Client: The target is a YokE-like PH domain-containing protein from Cerasibacillus: MKLLAVQPYIKVQRKITTIKQTKENDQREMRLYDDRVLTKYHEFLIEDVFDMSYRNIGEYGGLLYLHTVKGVYSYQVTSTPQDFIDTFKKTFKKKR

The starting binder is a nanobody, numbered sequentially along its chain: QVQLQESGGGLVQAGGSLRLSCAASGNLFGLITMGWYRQAPGKERELVAGITSSGSTYYADSVKGRFTISRDNAKNTVYLQMNSLKPEDTAVYYCAVYLDPSRDRYEPEAYWGQGTQVTVSS

Backbone model:
């Protein structure tokens, strides 16, 4: 199992707080390996991750989407995850 | 609110073809992906095929080479062309749309059709 890239992310709880302190307490890493993607609570086999995409929200970053067999997962990122997405696509995707 | 209208399901012999359609109406702002899932009796729902807002497509291994997803960009309609059908493809097929229309919601919203039965007889 070989680590290829790391992307810091934040995951915000469903019950919205009016206090932004919850973002600081949920700093996490998404790790791309040669056979899987690991997050704090999920492990995705590479064959189960079909695509990654990014939506820019503005000055505070955006959303990284994982398109998986179980649906779409979103992760808040404070820096553009282009290198992470590019690594994924260059390594695993040659699709039309 | 998003509404999904599915059509094209039915009974077909093994080796045959079927084309599913799903017309999405309503506000699709924030669209991430449209696609098809299926659920056979006693099994979990599984992805069949999807197409992202940028036009990238993806498929489950079990259908790759036999099924083709496409989208009419002007009509917000997604199609699933199913060729070389097998009895193992028998399932209820669901159209799905994932949206993220607001930056204060980090979980995508999923909208589902009612499902259409596809039955492949041997």
């Amino acid at each position: 199992m070989k680590l290829l890239a790391v992307q810091p992310y934040i995951k915000v709880q469903r019950k919205i707080t009016t206090i932004k302190q919850t973002k600081e307490n949920d700093q996490r890493e998404m790790r791309l390996y040669d056979d899987r993607v690991l997050t704090k609570y999920h492990e995705f086999l590479i064959e189960d991750v079909f695509d990654m995409s990014y939506r820019n929200i503005g000055e505070y970053g955006g959303l990284l989407y994982l398109h998986t067999v179980k649906g779409v997962y979103s992760y808040q990122v404070t820096s553009t995850p282009q290198d992470f997405i590019d690594t994924f696509k260059k390594t695993f995707k040659k699709k039309r | 609110q998003v509404q999904l209208q599915e059509s094209g399901g039915g009974l077909v012999q093994a080796g045959g073809s079927l084309r599913l359609s799903c017309a999405a109406s309503g506000n699709l702002f924030g669209l991430i992906t449209m696609g098809w899932y299926r659920q056979a009796p006693g099994k979990e729902r599984e992805l069949v095929a999807g197409i992202t807002s940028s036009g990238s497509t993806y498929y489950a291994d079990s259908v790759k080479g036999r099924f083709t997803i496409s989208r009419d960009n002007a009509k917000n309609t997604v199609y699933l062309q199913m060729n070389s059908l097998k009895p193992e493809d028998t399932a209820v097929y669901y159209c799905a749309v994932y949206l993220d229309p607001s930056r204060d919601r980090y979980e995508p919203e999923a909208y589902w059709g009612q499902g259409t039965q596809v039955t492949v007889s041997s």

Where does it sit?

Consultant: Mainly on the target's strands, with CDR2 against F50 and H67, and CDR1 and CDR3 around Y65 and V72. All structures and outcomes here are model predictions, untested by experiment.

Client: The binder's Y98, in CDR3, rests on target G71 and V72. Is Y98E expected to keep, gain or lose binding?

Consultant: It is likely to lose binding, and no reliable pose emerges. A charged carboxylate probably suits this nonpolar patch poorly. The parent sequence stays.

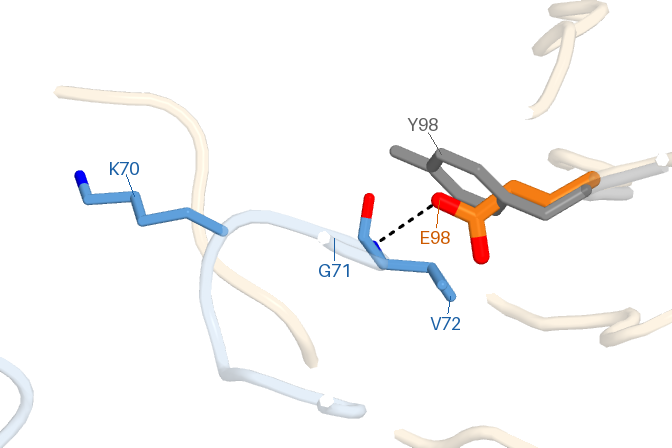
Y98E near target K70, G71 and V72, with the old side chain gray, the new one orange and target residues blue. These views use one predicted model apiece and draw its polar contacts as dashes; the discussion ignores those that don't recur across predictions.

Client: Take Y98W with E107D, where CDR3's E107 only grazes target S74. Does the pair hurt or help?

Consultant: It helps in the prediction and becomes the parent sequence. W98 still covers G71 and V72, while D107 forms a salt bridge with target K11, lies against Y73 and hydrogen-bonds to the S74 backbone. The pose shifts, adding hydrogen bonds from binder Y37 to the target's V69 backbone and from binder S56 to D51. Either mutation could be responsible.

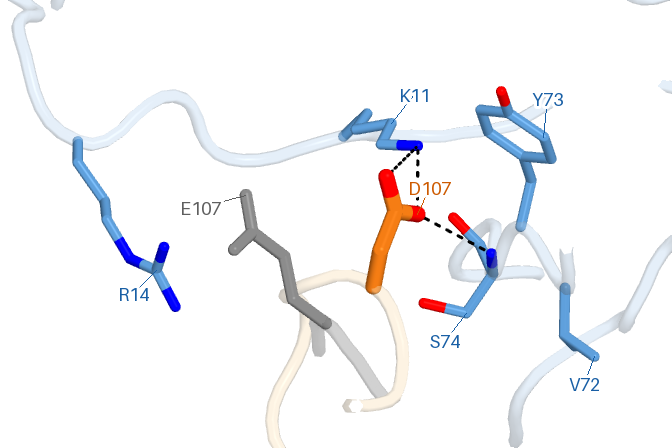
E107D with target K11, R14, V72, Y73 and S74.

Client: CDR2's T52 leans on target H67, and CDR3's D100 touches and hydrogen-bonds to Y65. Is the T52S, D100E variant going to bind worse?

Consultant: No, it is predicted to bind better, so both carry forward. Binder S52 and S54 now hydrogen-bond to target D51, and E100 lies against Y65 and forms a salt bridge with R55. Small hydroxyls and a longer acid plausibly suit those charges, though their contributions aren't separated.

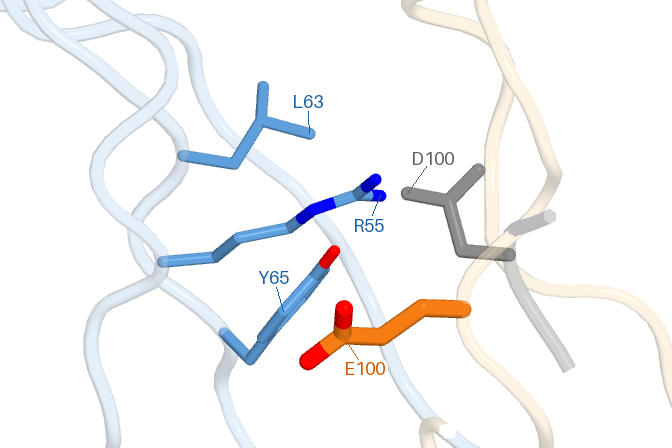
D100E with target R55, L63 and Y65.

Client: The binder's G50, in CDR2, scarcely reaches target F50. What verdict would you give G50V?

Consultant: Strongly unfavourable; predicted binding falls far. Valine does meet F50, so contacts alone don't explain it. There may be too little room for a branched side chain.

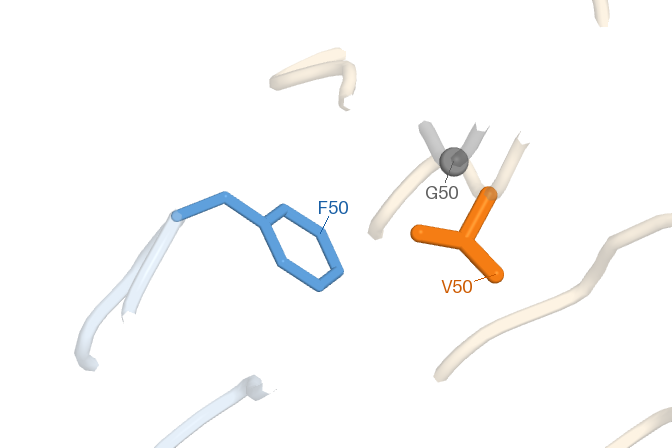
G50V beside target F50.

Client: CDR2's Y58 sits against target F50 and V69. Quick check on Y58H: gain, loss or wash?

Consultant: A predicted wash, so Y58 stays. Histidine keeps both contacts and hydrogen-bonds to the target's E47 backbone, while binder D107 loses its salt bridge. Either ring seems adequate.

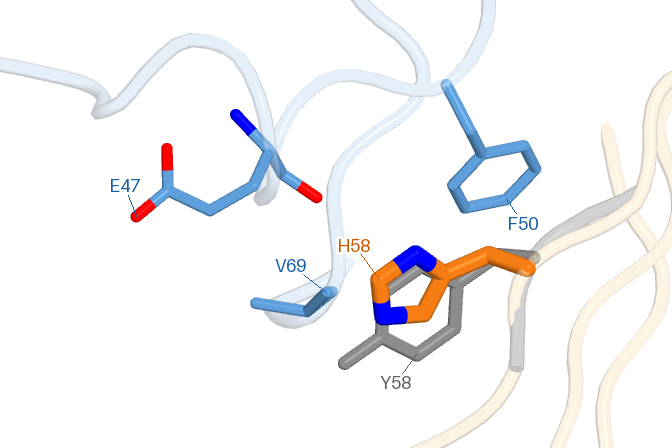
Y58H with target E47, F50 and V69.

Client: The binder's S52 touches and hydrogen-bonds to target D51. What should I expect from S52F?

Consultant: It is likely to lose a lot of binding. The ring settles on target H67, the pose shifts, and binder positions 37, 52 and 54 lose their hydrogen bonds. Phenylalanine offers D51 no donor and is probably too bulky.

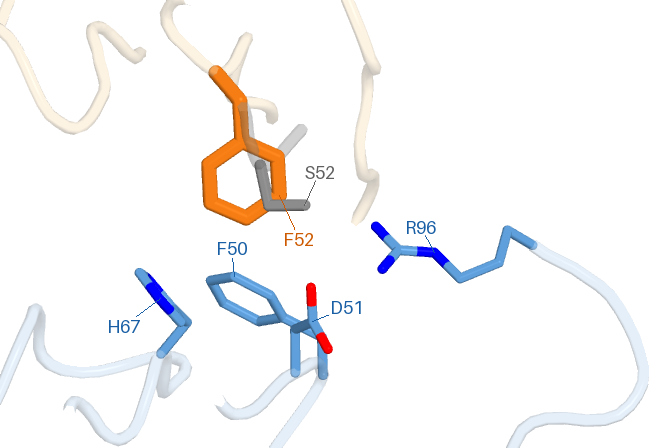
S52F with target F50, D51, H67 and R96.

Client: Does S52D, replacing that same partner of D51, hurt or help?

Consultant: It hurts badly in the model. The pose shifts and the same hydrogen bonds disappear. Aspartate puts a negative charge beside target D51, so repulsion is a likely cause.

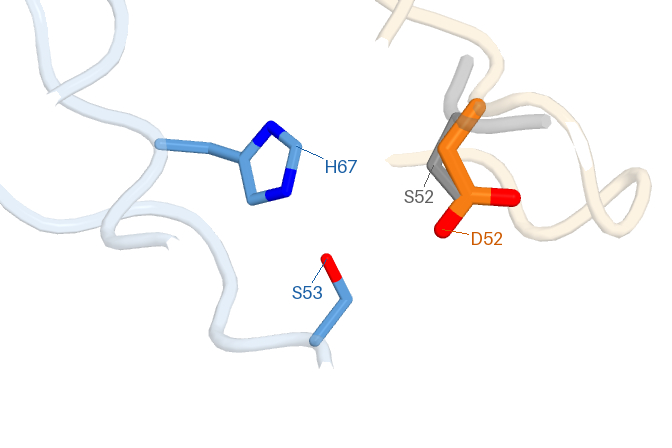
S52D with target S53 and H67, the old binder laid onto the new pose.

Client: In CDR3, W98 covers target G71 and V72, and Y106 touches R14. Will W98F with Y106E bind worse?

Consultant: Yes, far worse by prediction, with no trustworthy pose. Shrinking one aromatic and removing another may cost too much packing, but neither can be blamed alone.

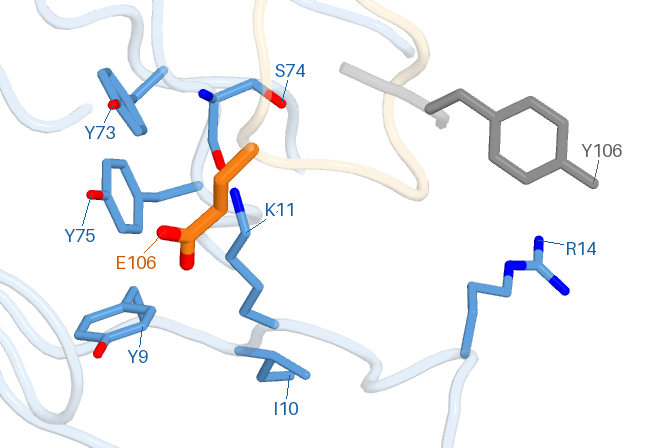
Y106E with target Y9, I10, K11, R14, Y73, S74 and Y75, the variant laid onto the earlier design's pose.

Client: CDR2's S56 hydrogen-bonds to target D51, and CDR3's P108 nestles against Y65, V72 and S74. Your verdict on S56N with P108G?

Consultant: Very unfavourable; modelled binding drops sharply. N56 retains the D51 bond, but G108 has only a backbone hydrogen bond with V72, and the pose shifts. Losing proline's packing and rigidity is a plausible, unproven cause.

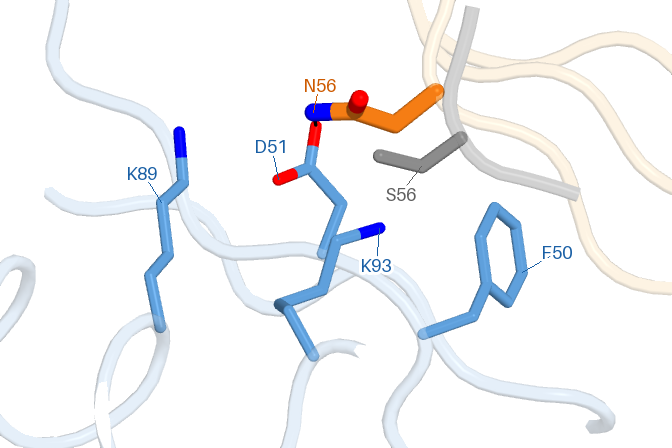
S56N with target F50, D51, K89 and K93.

Client: And S56Y, again replacing the serine bonded to D51: gain, loss or wash?

Consultant: A predicted gain, making this design the parent sequence. Tyrosine gives up the hydrogen bond but spreads across target D51, K89 and K93, probably using the lysines' hydrocarbon stems. The gain comes despite binder D107 losing its salt bridge to K11.

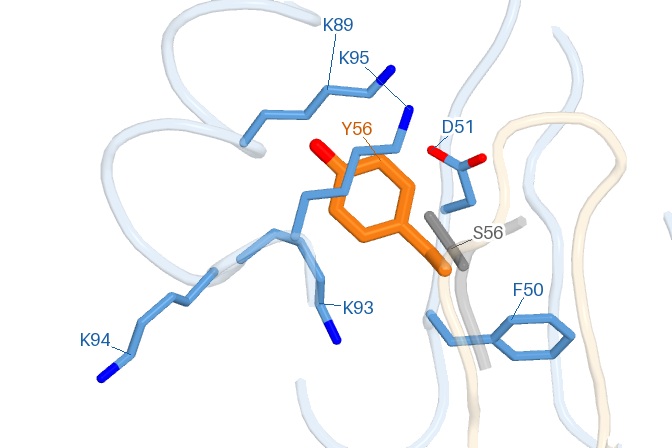
S56Y with target F50, D51, K89, K93, K94 and K95.

Client: In CDR3, D104 has no lasting contact, while Y106 touches target Q76 and makes a backbone hydrogen bond with S74. How is D104S with Y106Q expected to fare?

Consultant: It is likely to keep about the same binding, and isn't adopted. S104 reaches target I57, while Q106 makes no stable contact. The tyrosine appears dispensable here.

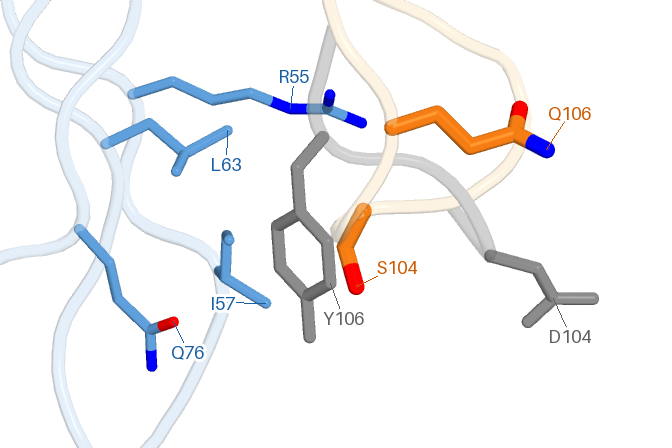
Y106Q and D104S with target R55, I57, L63 and Q76.

Client: Does D104S alone, at that previously unengaged position, hurt or help?

Consultant: Neither, the model says, so D104 stays. Serine again touches I57, apparently to little effect, which suggests it wasn't masking a large cost from Y106Q.

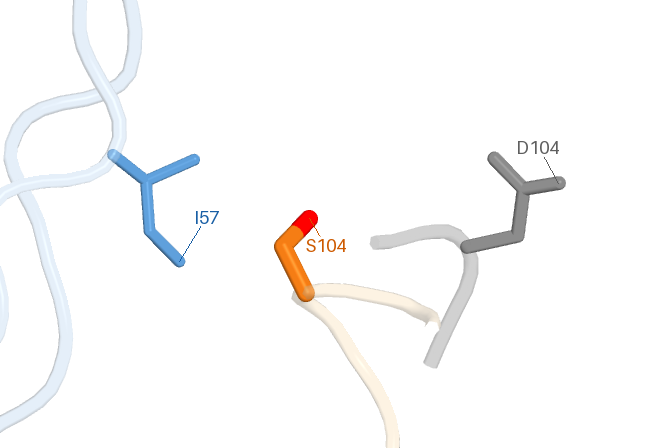
D104S beside target I57, the old binder laid onto the new pose.

Client: CDR1's T33 touches target V72, and P108 meets Y65, V72 and S74. Is T33S with P108Y going to bind worse?

Consultant: No, about equally in the prediction, and the parent sequence stands. S33 meets target F50 and H67, while Y108 holds Y65 and V72. Another ring may stand in for proline.

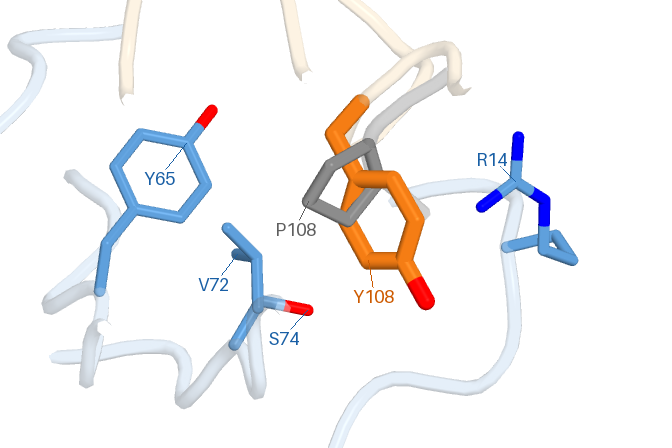
P108Y with target R14, Y65, V72 and S74.

Client: The binder's Y56 spans target D51, K89 and K93, and P108 has those same three neighbours as before, Y65, V72 and S74. What about Y56H with P108A?

Consultant: Strongly unfavourable; computed binding goes well down. H56 reaches neither lysine, and A108 loses Y65, keeping V72 and a backbone hydrogen bond with S74. Both smaller residues cover less surface, so either may matter.

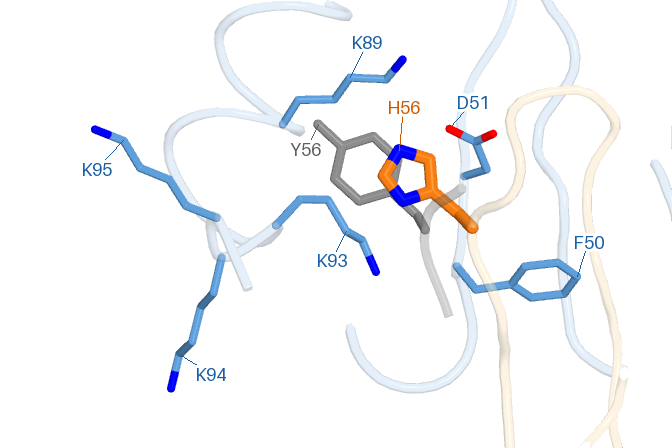
Y56H with target F50, D51, K89, K93, K94 and K95.

Client: Binder T33 rests on target V72, and Y106 engages S74 and Q76. T33R with Y106S: gain, loss or wash?

Consultant: A large predicted loss. R33 touches target F50, H67, G71 and V72 and hydrogen-bonds to the T68 backbone, but binder Y37 loses its bond to V69. S106 keeps only the S74 bond. Since Y106Q seemed tolerated, crowding by arginine is my suspicion, though it isn't isolated.

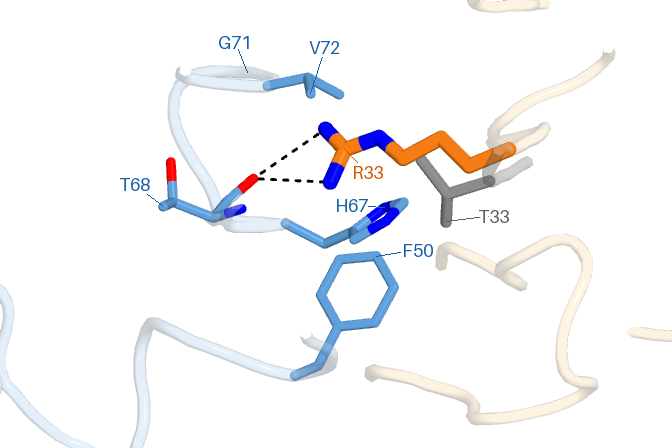
T33R with target F50, H67, T68, G71 and V72.

Client: CDR1's I32 contacts target Y65, H67 and V72, and S52 bonds to D51. Is I32V with S52N expected to keep, gain or lose binding?

Consultant: It is likely to lose a great deal. V32 reaches only Y65, and although N52 still bonds to D51, binder Y37 loses its hydrogen bond. Thinner packing at 32 or extra bulk at 52 could explain it.

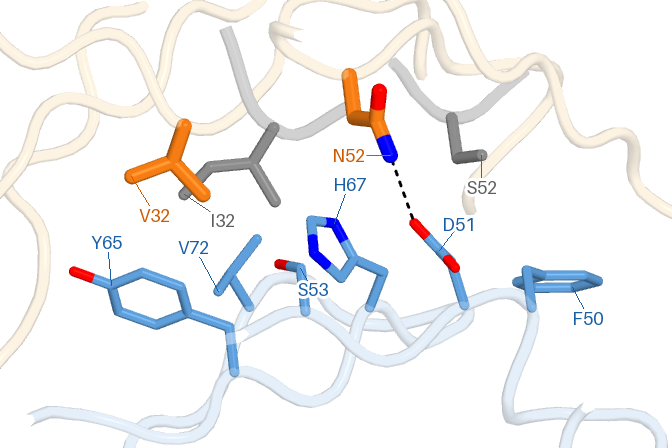
I32V and S52N with target F50, D51, S53, Y65, H67 and V72.

Client: Which design is best overall?

Consultant: The one carrying T52S, S56Y, Y98W, D100E and E107D, predicted to bind far better than the start, with a confidently modelled interface: QVQLQESGGGLVQAGGSLRLSCAASGNLFGLITMGWYRQAPGKERELVAGISSSGYTYYADSVKGRFTISRDNAKNTVYLQMNSLKPEDTAVYYCAVWLEPSRDRYDPEAYWGQGTQVTVSS

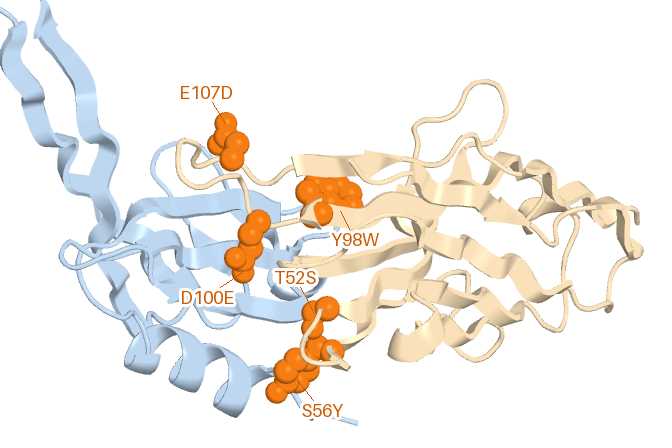
The final complex, target pale blue and binder pale orange, with side chains that differ from the start as orange spheres.

Client: So what does this target want from a binder?

Consultant: The predictions favor nonpolar cover over the target's Y65, G71 and V72, supplied by isoleucine at binder position 32, a large aromatic at 98 and a ring at 108. They favor a small hydrogen-bond donor at 52 for target D51, tyrosine at 56 for K89 and K93, and glutamate at 100 for R55, though only the tyrosine's benefit is isolated. Framework Y37's bond to the target's V69 backbone looks worth preserving, as several large predicted losses coincide with breaking it. Binder positions 58 and 104 tolerate the swaps tried.

They disfavor valine in place of G50, bulk or negative charge at 52, and an acid at 98. Less certainly, they disfavor arginine at 33 and smaller residues at 32 or 108.